# Fitting a nanobody to a helix and a strand of a GrdX family protein

How do you hold on to a surface that changes its chemistry every few residues? Our site, on a bacterial GrdX family protein, offered a short helix with hydrophobic side chains, a strand bearing a tyrosine, and a loop with an acidic residue. A binder had to cover the greasy parts without leaving the polar groups between them stranded.

Here was the target: MERVIITNNPRVLSQYEKVIYIDSDMRDVLVKTRSLIHSGSRLVTYPLGASLRVLFSPYRSIVVDVGDGDMDLEHVEIIETSIVKYDQHMNTRNVDVKNASDYAFIDLELLKSALVESGQAVG

And here was the starting nanobody: EVKLVESGGGLVQPGGSLRLSCAASGSTSDIYIQGWYRQTPGKQRDLVADISRRGLANYGDSVKGRFTISRDNTKNTVYLQMNSLKPEDTAVYYCYGTGGLGLRYWGQGTQVTVSS

The predicted pose of the binder on its target:
């Protein structure tokens, strides 16, 4: 499997080459990730962070191991649940675009941490 | 194919200003980031500044507050306004761009020299 970053964060695109960049909102990052997981890729990081503050961010970076093997049903459940949780939280809320630069920096730093801790993959 | 063409380099005295331009041509719909790295002999390239298609700017620590990056989407051109130039800003400045699959495009470089 090849490890790839699925992201809409321009700061991640500027620093990493193994990237699938989504020039759209965070939901489209989740949707692209879902497509990969259904096709046999595996999550390395959780699609949504633990912090509620991160849900207001316009940016998300998700690390996957891209493959074409059998579907991992635990990872399918995680990504499907993540999209449902995202939609429920953001149904009546707006992303915090005023602080976009700070969120882009935070997302990049969390991604760097996750890549260092790559053996702590989902599932 | 994408081509990046830099202009605006040159010799300037300390405290002076220069404005660099980087025009992108070719398959520019695939470029999401444009900006500059700089390199002095014997050192790695350092990020100077870049800007996303949607206008999110990012700066290297050594140039914050002195340099400003901007873009003109109608001309596919990115500008770097360099103010309060110091001798340590002397370098070859390379325009770069990135596509959605991480492909990197580089210009040929333009020399900026800050010397009295």
């Amino acid at each position: 499997m090849e490890r790839v970053i699925i992201t809409n964060n321009p700061r991640v695109l500027s620093q990493y080459e193994k990237v699938i960049y989504i020039d759209s909102d965070m939901r489209d990052v989740l949707v692209k990730t879902r497509s990969l997981i259904h096709s046999g890729s595996r999550l390395v990081t959780y699609p949504l962070g633990a912090s509620l503050r991160v849900l207001f961010s316009p940016y998300r970076s998700i690390v996957v191991d891209v493959g074409d093997g059998d579907m991992d049903l635990e990872h399918v459940e995680i990504i499907e649940t993540s999209i449902v949780k995202y939609d429920q939280h953001m149904n009546t809320r707006n992303v915090d675009v005023k602080n976009a630069s700070d969120y882009a920096f935070i997302d990049l730093e969390l991604l760097k941490s996750a890549l260092v801790e790559s053996g702590q993959a989902v599932g | 194919e994408v081509k990046l063409v830099e202009s605006g380099g040159g010799l300037v005295q300390p405290g002076g200003s220069l404005r660099l331009s980087c025009a992108a041509s070719g398959s520019t719909s695939d470029i999401y980031i444009q900006g500059w790295y700089r390199q002095t002999p014997g050192k790695q390239r350092d990020l100077v500044a870049d800007i996303s298609r949607r206008g999110l700017a990012n700066y290297g620590d050594s140039v914050k507050g002195r340099f400003t990056i901007s873009r003109d989407n109608t001309k596919n051109t990115v500008y770097l306004q360099m103010n309060s130039l110091k001798p340590e800003d002397t370098a070859v400045y390379y325009c770069y761009g990135t596509g959605g699959l991480g492909l990197r495009y580089w210009g040929q470089g333009t020399q900026v020299t800050v010397s009295s």

Nothing was measured: the structures were computed, and the effect of every substitution was inferred from the modelled interface. Numbering runs sequentially along each chain, with no antibody scheme.

At the start, the nanobody's CDR1 placed Y32 against target Y21 and D23, and I33 against target P10 and L13. In CDR2, R53 and R54 formed salt bridges with target D23, while S52, L56 and N58 lay around target P10 and R11. CDR3 set T98 against target L13 and hydrogen-bonded to the target's backbone through G100 and R104.

A script chose the substitutions, all in the nanobody. Each candidate was built on, and compared with, the best design so far, which I'll call the parent sequence.

## Y32F and N58S

We began with Y32F in CDR1 and N58S in CDR2, which left predicted affinity about the same. Phenylalanine lay against target Y21 and D23 just as tyrosine had, suggesting that the hydroxyl was dispensable. Serine lost the asparagine's hydrogen bond to target R11 and only grazed that residue. We kept the parent sequence.

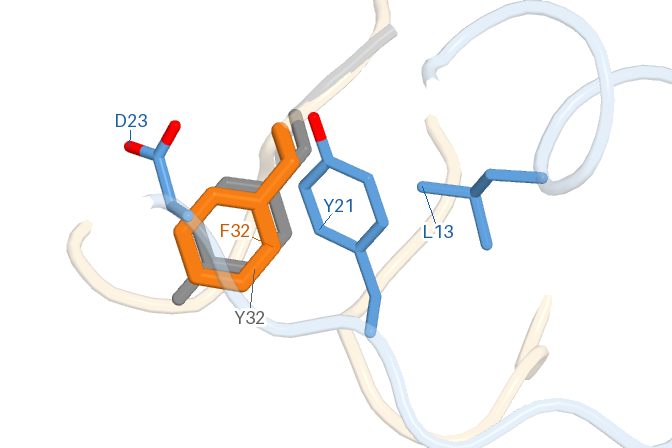
Y32F beside target L13, Y21 and D23, with the old side chain in gray, the new one in orange and target residues in blue. Dashes in these pictures mark polar contacts in a single prediction; the text goes by what most predictions agree on, which may be fewer bonds.

## I33W

The CDR1 substitution I33W was predicted to impair binding severely. Isoleucine had nestled against target P10 and L13, but with tryptophan the nanobody could not be placed reliably, so there were no new contacts to read. A bulky, rigid indole probably needed more room than the helix allowed, and we dropped it.

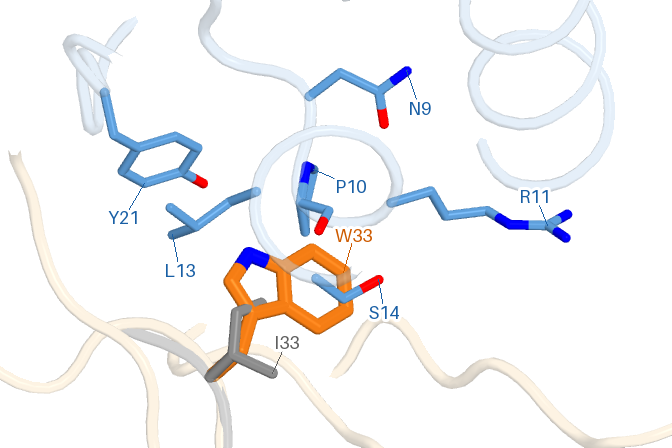
I33W laid onto the earlier design's pose, among target N9, P10, R11, L13, S14 and Y21.

## I33V

With I33V at the same position, predicted affinity increased. Valine kept the contact with target P10, although in this model it no longer reached L13. It is branched and hydrophobic like isoleucine, but one carbon smaller. Taken with the tryptophan result, this suggested a tight space where less bulk let the surfaces settle together. V33 entered the parent sequence.

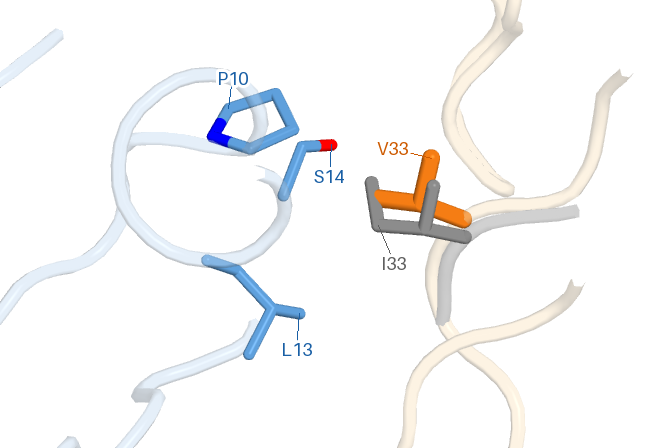
I33V with target P10, L13 and S14.

## A57T and T98A

Combining A57T in CDR2 with T98A in CDR3 gave a better predicted binder. Position 57 went from having no stable contact to brushing target R11, while alanine at 98 still rested on target L13. Removing a hydroxyl beside a leucine could have spared the cost of burying a polar group, but the substitutions came together and I cannot credit either alone. Both were carried forward.

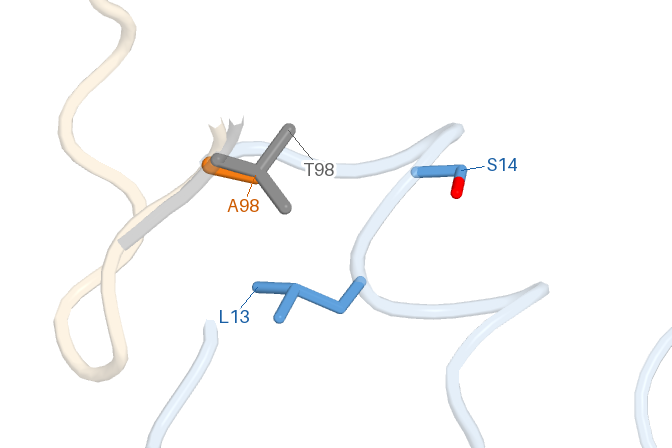
T98A with target L13 and S14.

## T57N

T57N, in CDR2, made no real difference to predicted binding. The threonine's glancing contact with target R11 disappeared, and elsewhere nanobody R104 came to rest against target E17. Position 57 seemed peripheral enough to take either polar side chain. Threonine stayed.

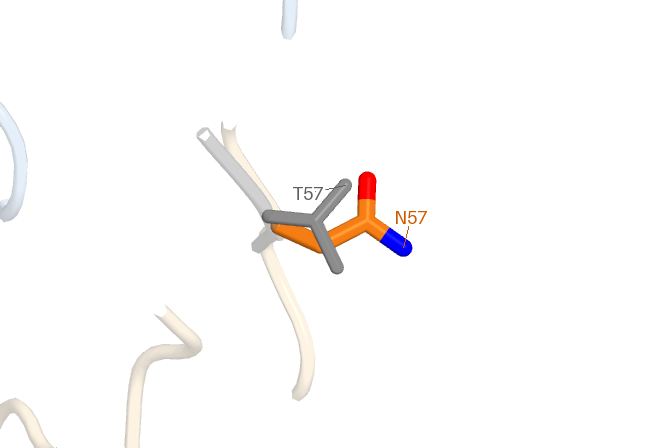
T57N, with no target residue close enough to be drawn.

## L56M and R104G

Predicted affinity decreased sharply with L56M in CDR2 and R104G in CDR3. Leucine had lain against target P10, Y59, A100 and S101; methionine kept P10 and Y59 but traded the others for target A104. Glycine, having no side chain, lost the arginine's hydrogen bonds to the backbone of target L13 and Y16.

New contacts appeared, from nanobody Y37 to the backbone of target S14 and from nanobody L101 to target I20, but evidently did not compensate. Losing the arginine was a plausible cause, though methionine may have shared the blame. Neither substitution was kept.

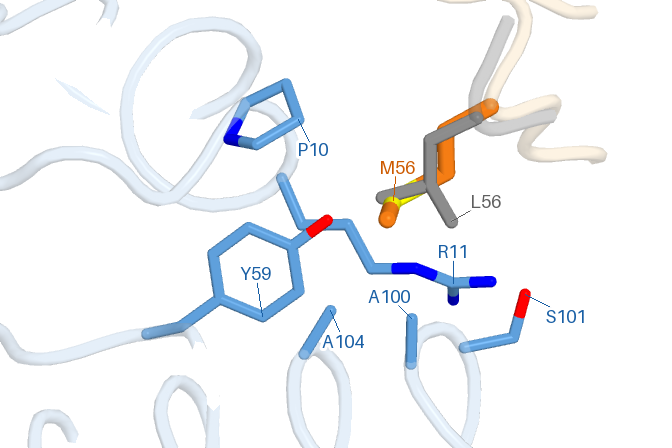
L56M among target P10, R11, Y59, A100, S101 and A104.

## Y32T and R104F

The candidate carrying Y32T in CDR1 and R104F in CDR3 was a far poorer predicted binder, with no trustworthy binding arrangement to inspect. Think about what the parent sequence had offered: a broad ring against target Y21 and D23, and hydrogen-bond donors for the backbone of target L13 and Y16. Threonine is too small to replace that ring, and a phenyl group has no such donors. Either loss could have mattered, and we set both substitutions aside.

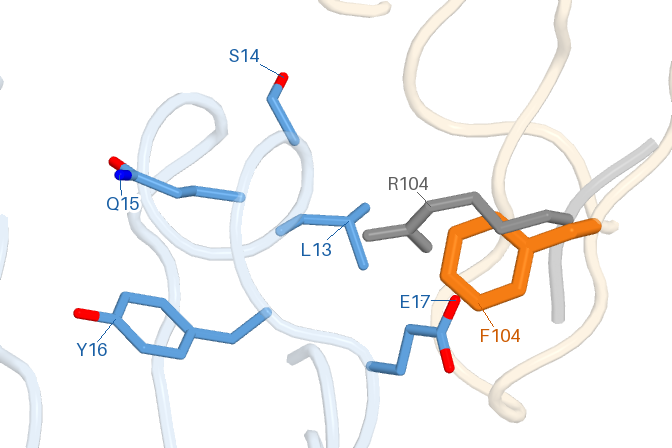
R104F laid onto the earlier design's pose, beside target L13, S14, Q15, Y16 and E17.

## N58G and R104K

With N58G in CDR2 and R104K in CDR3, predicted affinity held roughly steady. Glycine only skimmed target R11, where asparagine had packed. Lysine preserved the hydrogen bonds to the backbone of target L13 and Y16 and also leaned on target S14, which gained contacts from nanobody Y37 and Y96 too. Like arginine, lysine carries a positive donor on a long tether, well suited to backbone carbonyls near the end of a helix. The parent sequence stood.

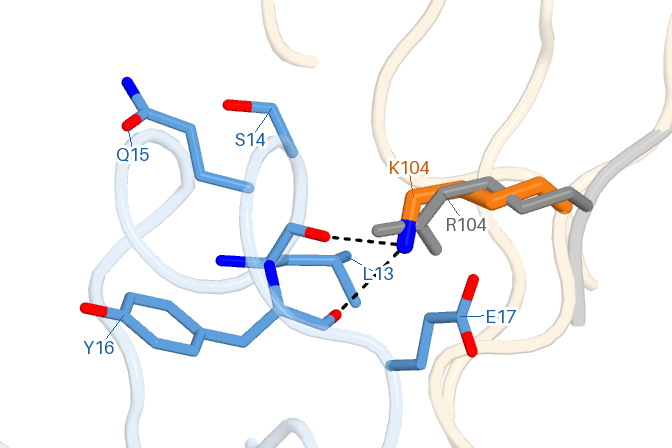
R104K beside target L13, S14, Q15, Y16 and E17.

## G99D and R104K

Pairing R104K with G99D, also in CDR3, was predicted to improve binding. Lysine again replaced the arginine's hydrogen bonds to target L13 and Y16 and added contact with S14. Aspartate, like the glycine before it, made only marginal contact with target L13.

Why did this pair differ from the previous one? Aspartate may have steadied the loop, or N58G may have masked a benefit from lysine; the contacts did not settle it. D99 and K104 both joined the parent sequence.

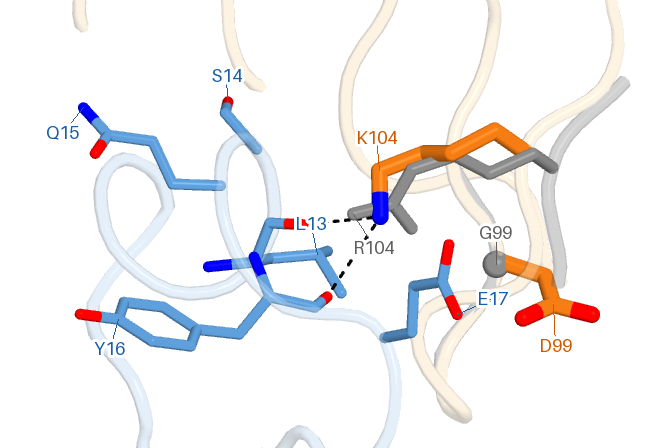
R104K and G99D, with target L13, S14, Q15, Y16 and E17.

## G100S

G100S in CDR3 left predicted binding essentially unchanged. The backbone hydrogen bond to target Y21 survived. Because that bond used main-chain atoms, a small side chain could apparently be added without disturbing it. We retained glycine.

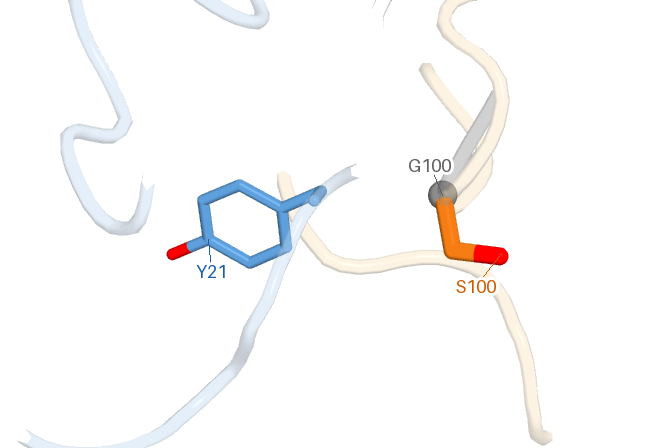
G100S beside target Y21.

## L56V and N58G

Two CDR2 substitutions, L56V and N58G, produced a poorer predicted binder. Valine reached only target P10, giving up the leucine's contacts with target Y59, A100 and S101, and glycine again loosened the contact with target R11. Since N58G had been tolerated in an earlier pair, the shorter side chain at 56 was the likelier cause, though it was never tested alone. We discarded the pair.

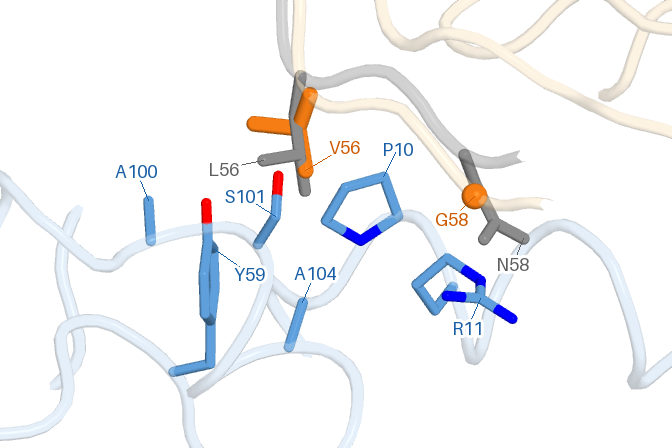
L56V and N58G, with target P10, R11, Y59, A100, S101 and A104.

## Y32E and R53K

Y32E in CDR1, together with R53K in CDR2, was predicted to impair binding greatly. Glutamate touched target L13 and Y21, but put a negative charge near target D23, where the neutral tyrosine had packed. Lysine at 53 lost what had by then become a faint contact with D23. Repulsion and the missing ring were both reasonable explanations, and a contribution from R53K could not be excluded. Neither substitution went forward.

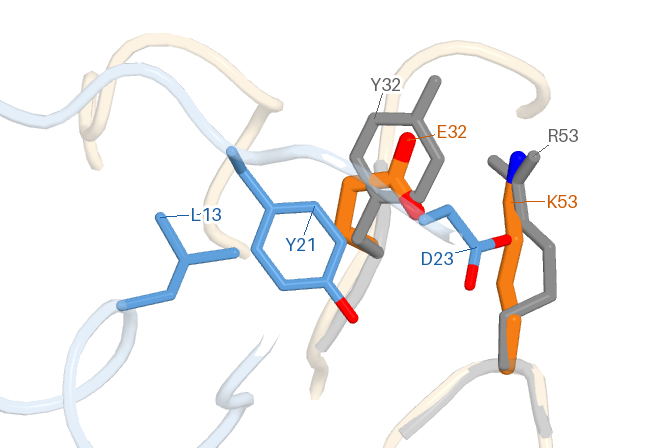
Y32E and R53K, with target L13, Y21 and D23.

## Y32K and L101Q

For Y32K in CDR1 with L101Q in CDR3, predicted affinity decreased. Despite its positive charge, lysine formed no salt bridge with target D23; it lay against target L13 and Y21 instead. Glutamine kept the backbone hydrogen bond that nanobody L101 had made with target V19. That pointed tentatively to the loss of the flat ring at 32. The parent sequence remained.

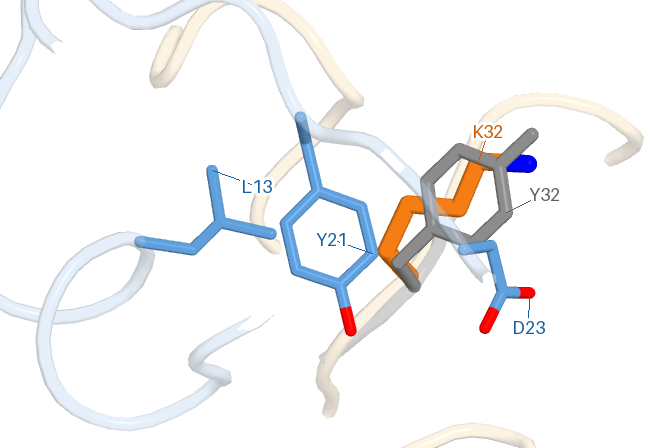
Y32K beside target L13, Y21 and D23.

## L101Y

On its own, the CDR3 substitution L101Y gave neither a better nor a poorer predicted binder. Tyrosine maintained the backbone hydrogen bond to target V19, as leucine and glutamine had. This position seemed to work mainly through its main chain, and leucine stayed.

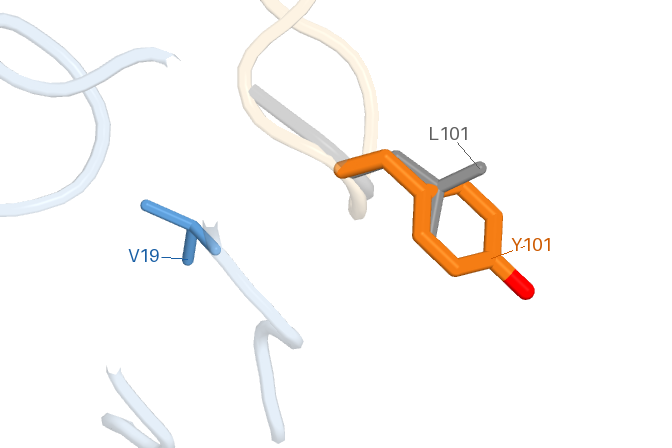
L101Y beside target V19.

## A98P

A98P, in CDR3, was predicted to impair binding. Proline still sat against target L13, so look farther along the loop. Nanobody K104 lost its hydrogen bonds to the backbone of target L13 and Y16, and exchanged its packing on S14 for a hydrogen bond to that residue's backbone. Proline restricts the main chain and lacks an amide hydrogen, so it may have reshaped CDR3 and displaced the lysine. We kept alanine.

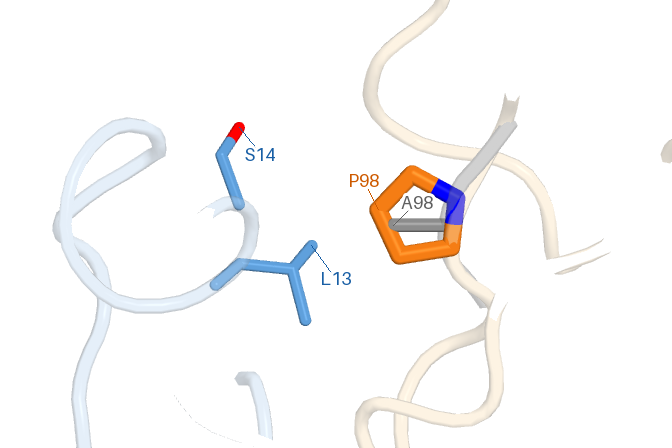
A98P with target L13 and S14.

## Y32R and T57Y

Y32R in CDR1 and T57Y in CDR2 made a much poorer predicted binder. Arginine kept the contacts with target Y21 and D23 and even formed a salt bridge with D23. Tyrosine at 57 grazed target R11 as well as target S101, which threonine had been brushing. Elsewhere, nanobody Y96 met target S14, but nanobody L101 lost its backbone hydrogen bond to target V19.

Either substitution might have disturbed that pairing with the strand. An added salt bridge was no guarantee of better predicted binding, and neither substitution was adopted.

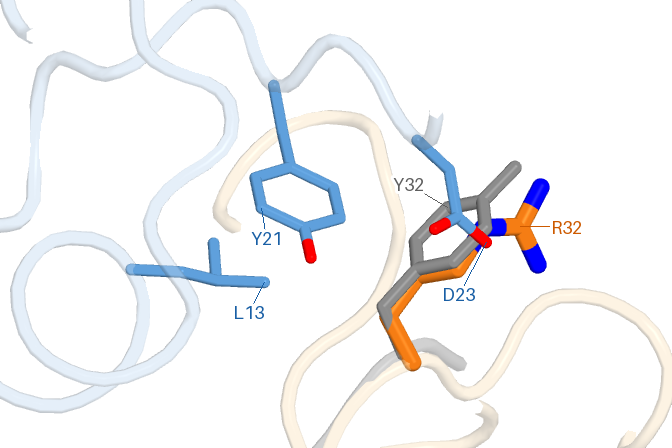
Y32R beside target L13, Y21 and D23.

## The resulting design

The best design carried I33V, A57T, T98A, G99D and R104K. It was a far better predicted binder than the starting nanobody, and its interface was modelled with confidence.

Its sequence was: EVKLVESGGGLVQPGGSLRLSCAASGSTSDIYVQGWYRQTPGKQRDLVADISRRGLTNYGDSVKGRFTISRDNTKNTVYLQMNSLKPEDTAVYYCYGADGLGLKYWGQGTQVTVSS

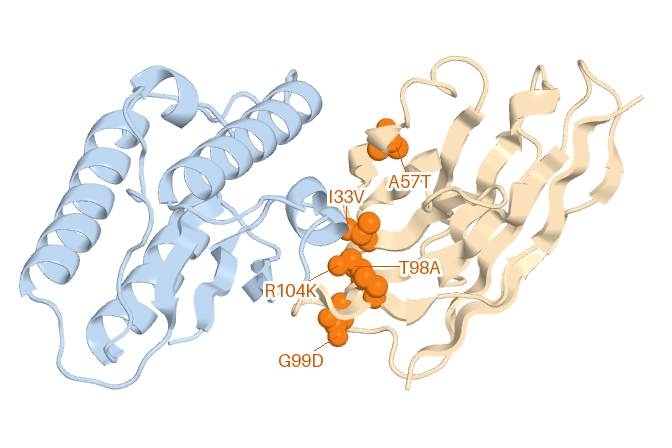
The whole final complex, with the target in pale blue, the nanobody in pale orange and side chains that differ from the start as orange spheres.

## What this target asked of a binder

Against the target's helix, the predictions favored compact hydrophobic side chains: valine at nanobody position 33, which touched both target P10 and L13 in the final model, and alanine at 98, though that arrived with T57. At nanobody position 56 they favored leucine, long enough to span target P10, Y59, A100 and S101.

Beside target Y21 and D23, they favored an aromatic ring at nanobody position 32, with the unchanged R54 supplying the salt bridge to D23. Nanobody position 104 appeared to need a long, positive donor, lysine or arginine, for the backbone of target L13 and Y16. Nanobody positions 100 and 101 held target Y21 and V19 through the main chain and, like 57 and 58, tolerated some variation.

The predictions argued against tryptophan at nanobody position 33 and proline at 98. Less certainly, because these came in pairs, they also argued against shortening 56, removing the donor at 104, or replacing the ring at 32 with a small or charged side chain.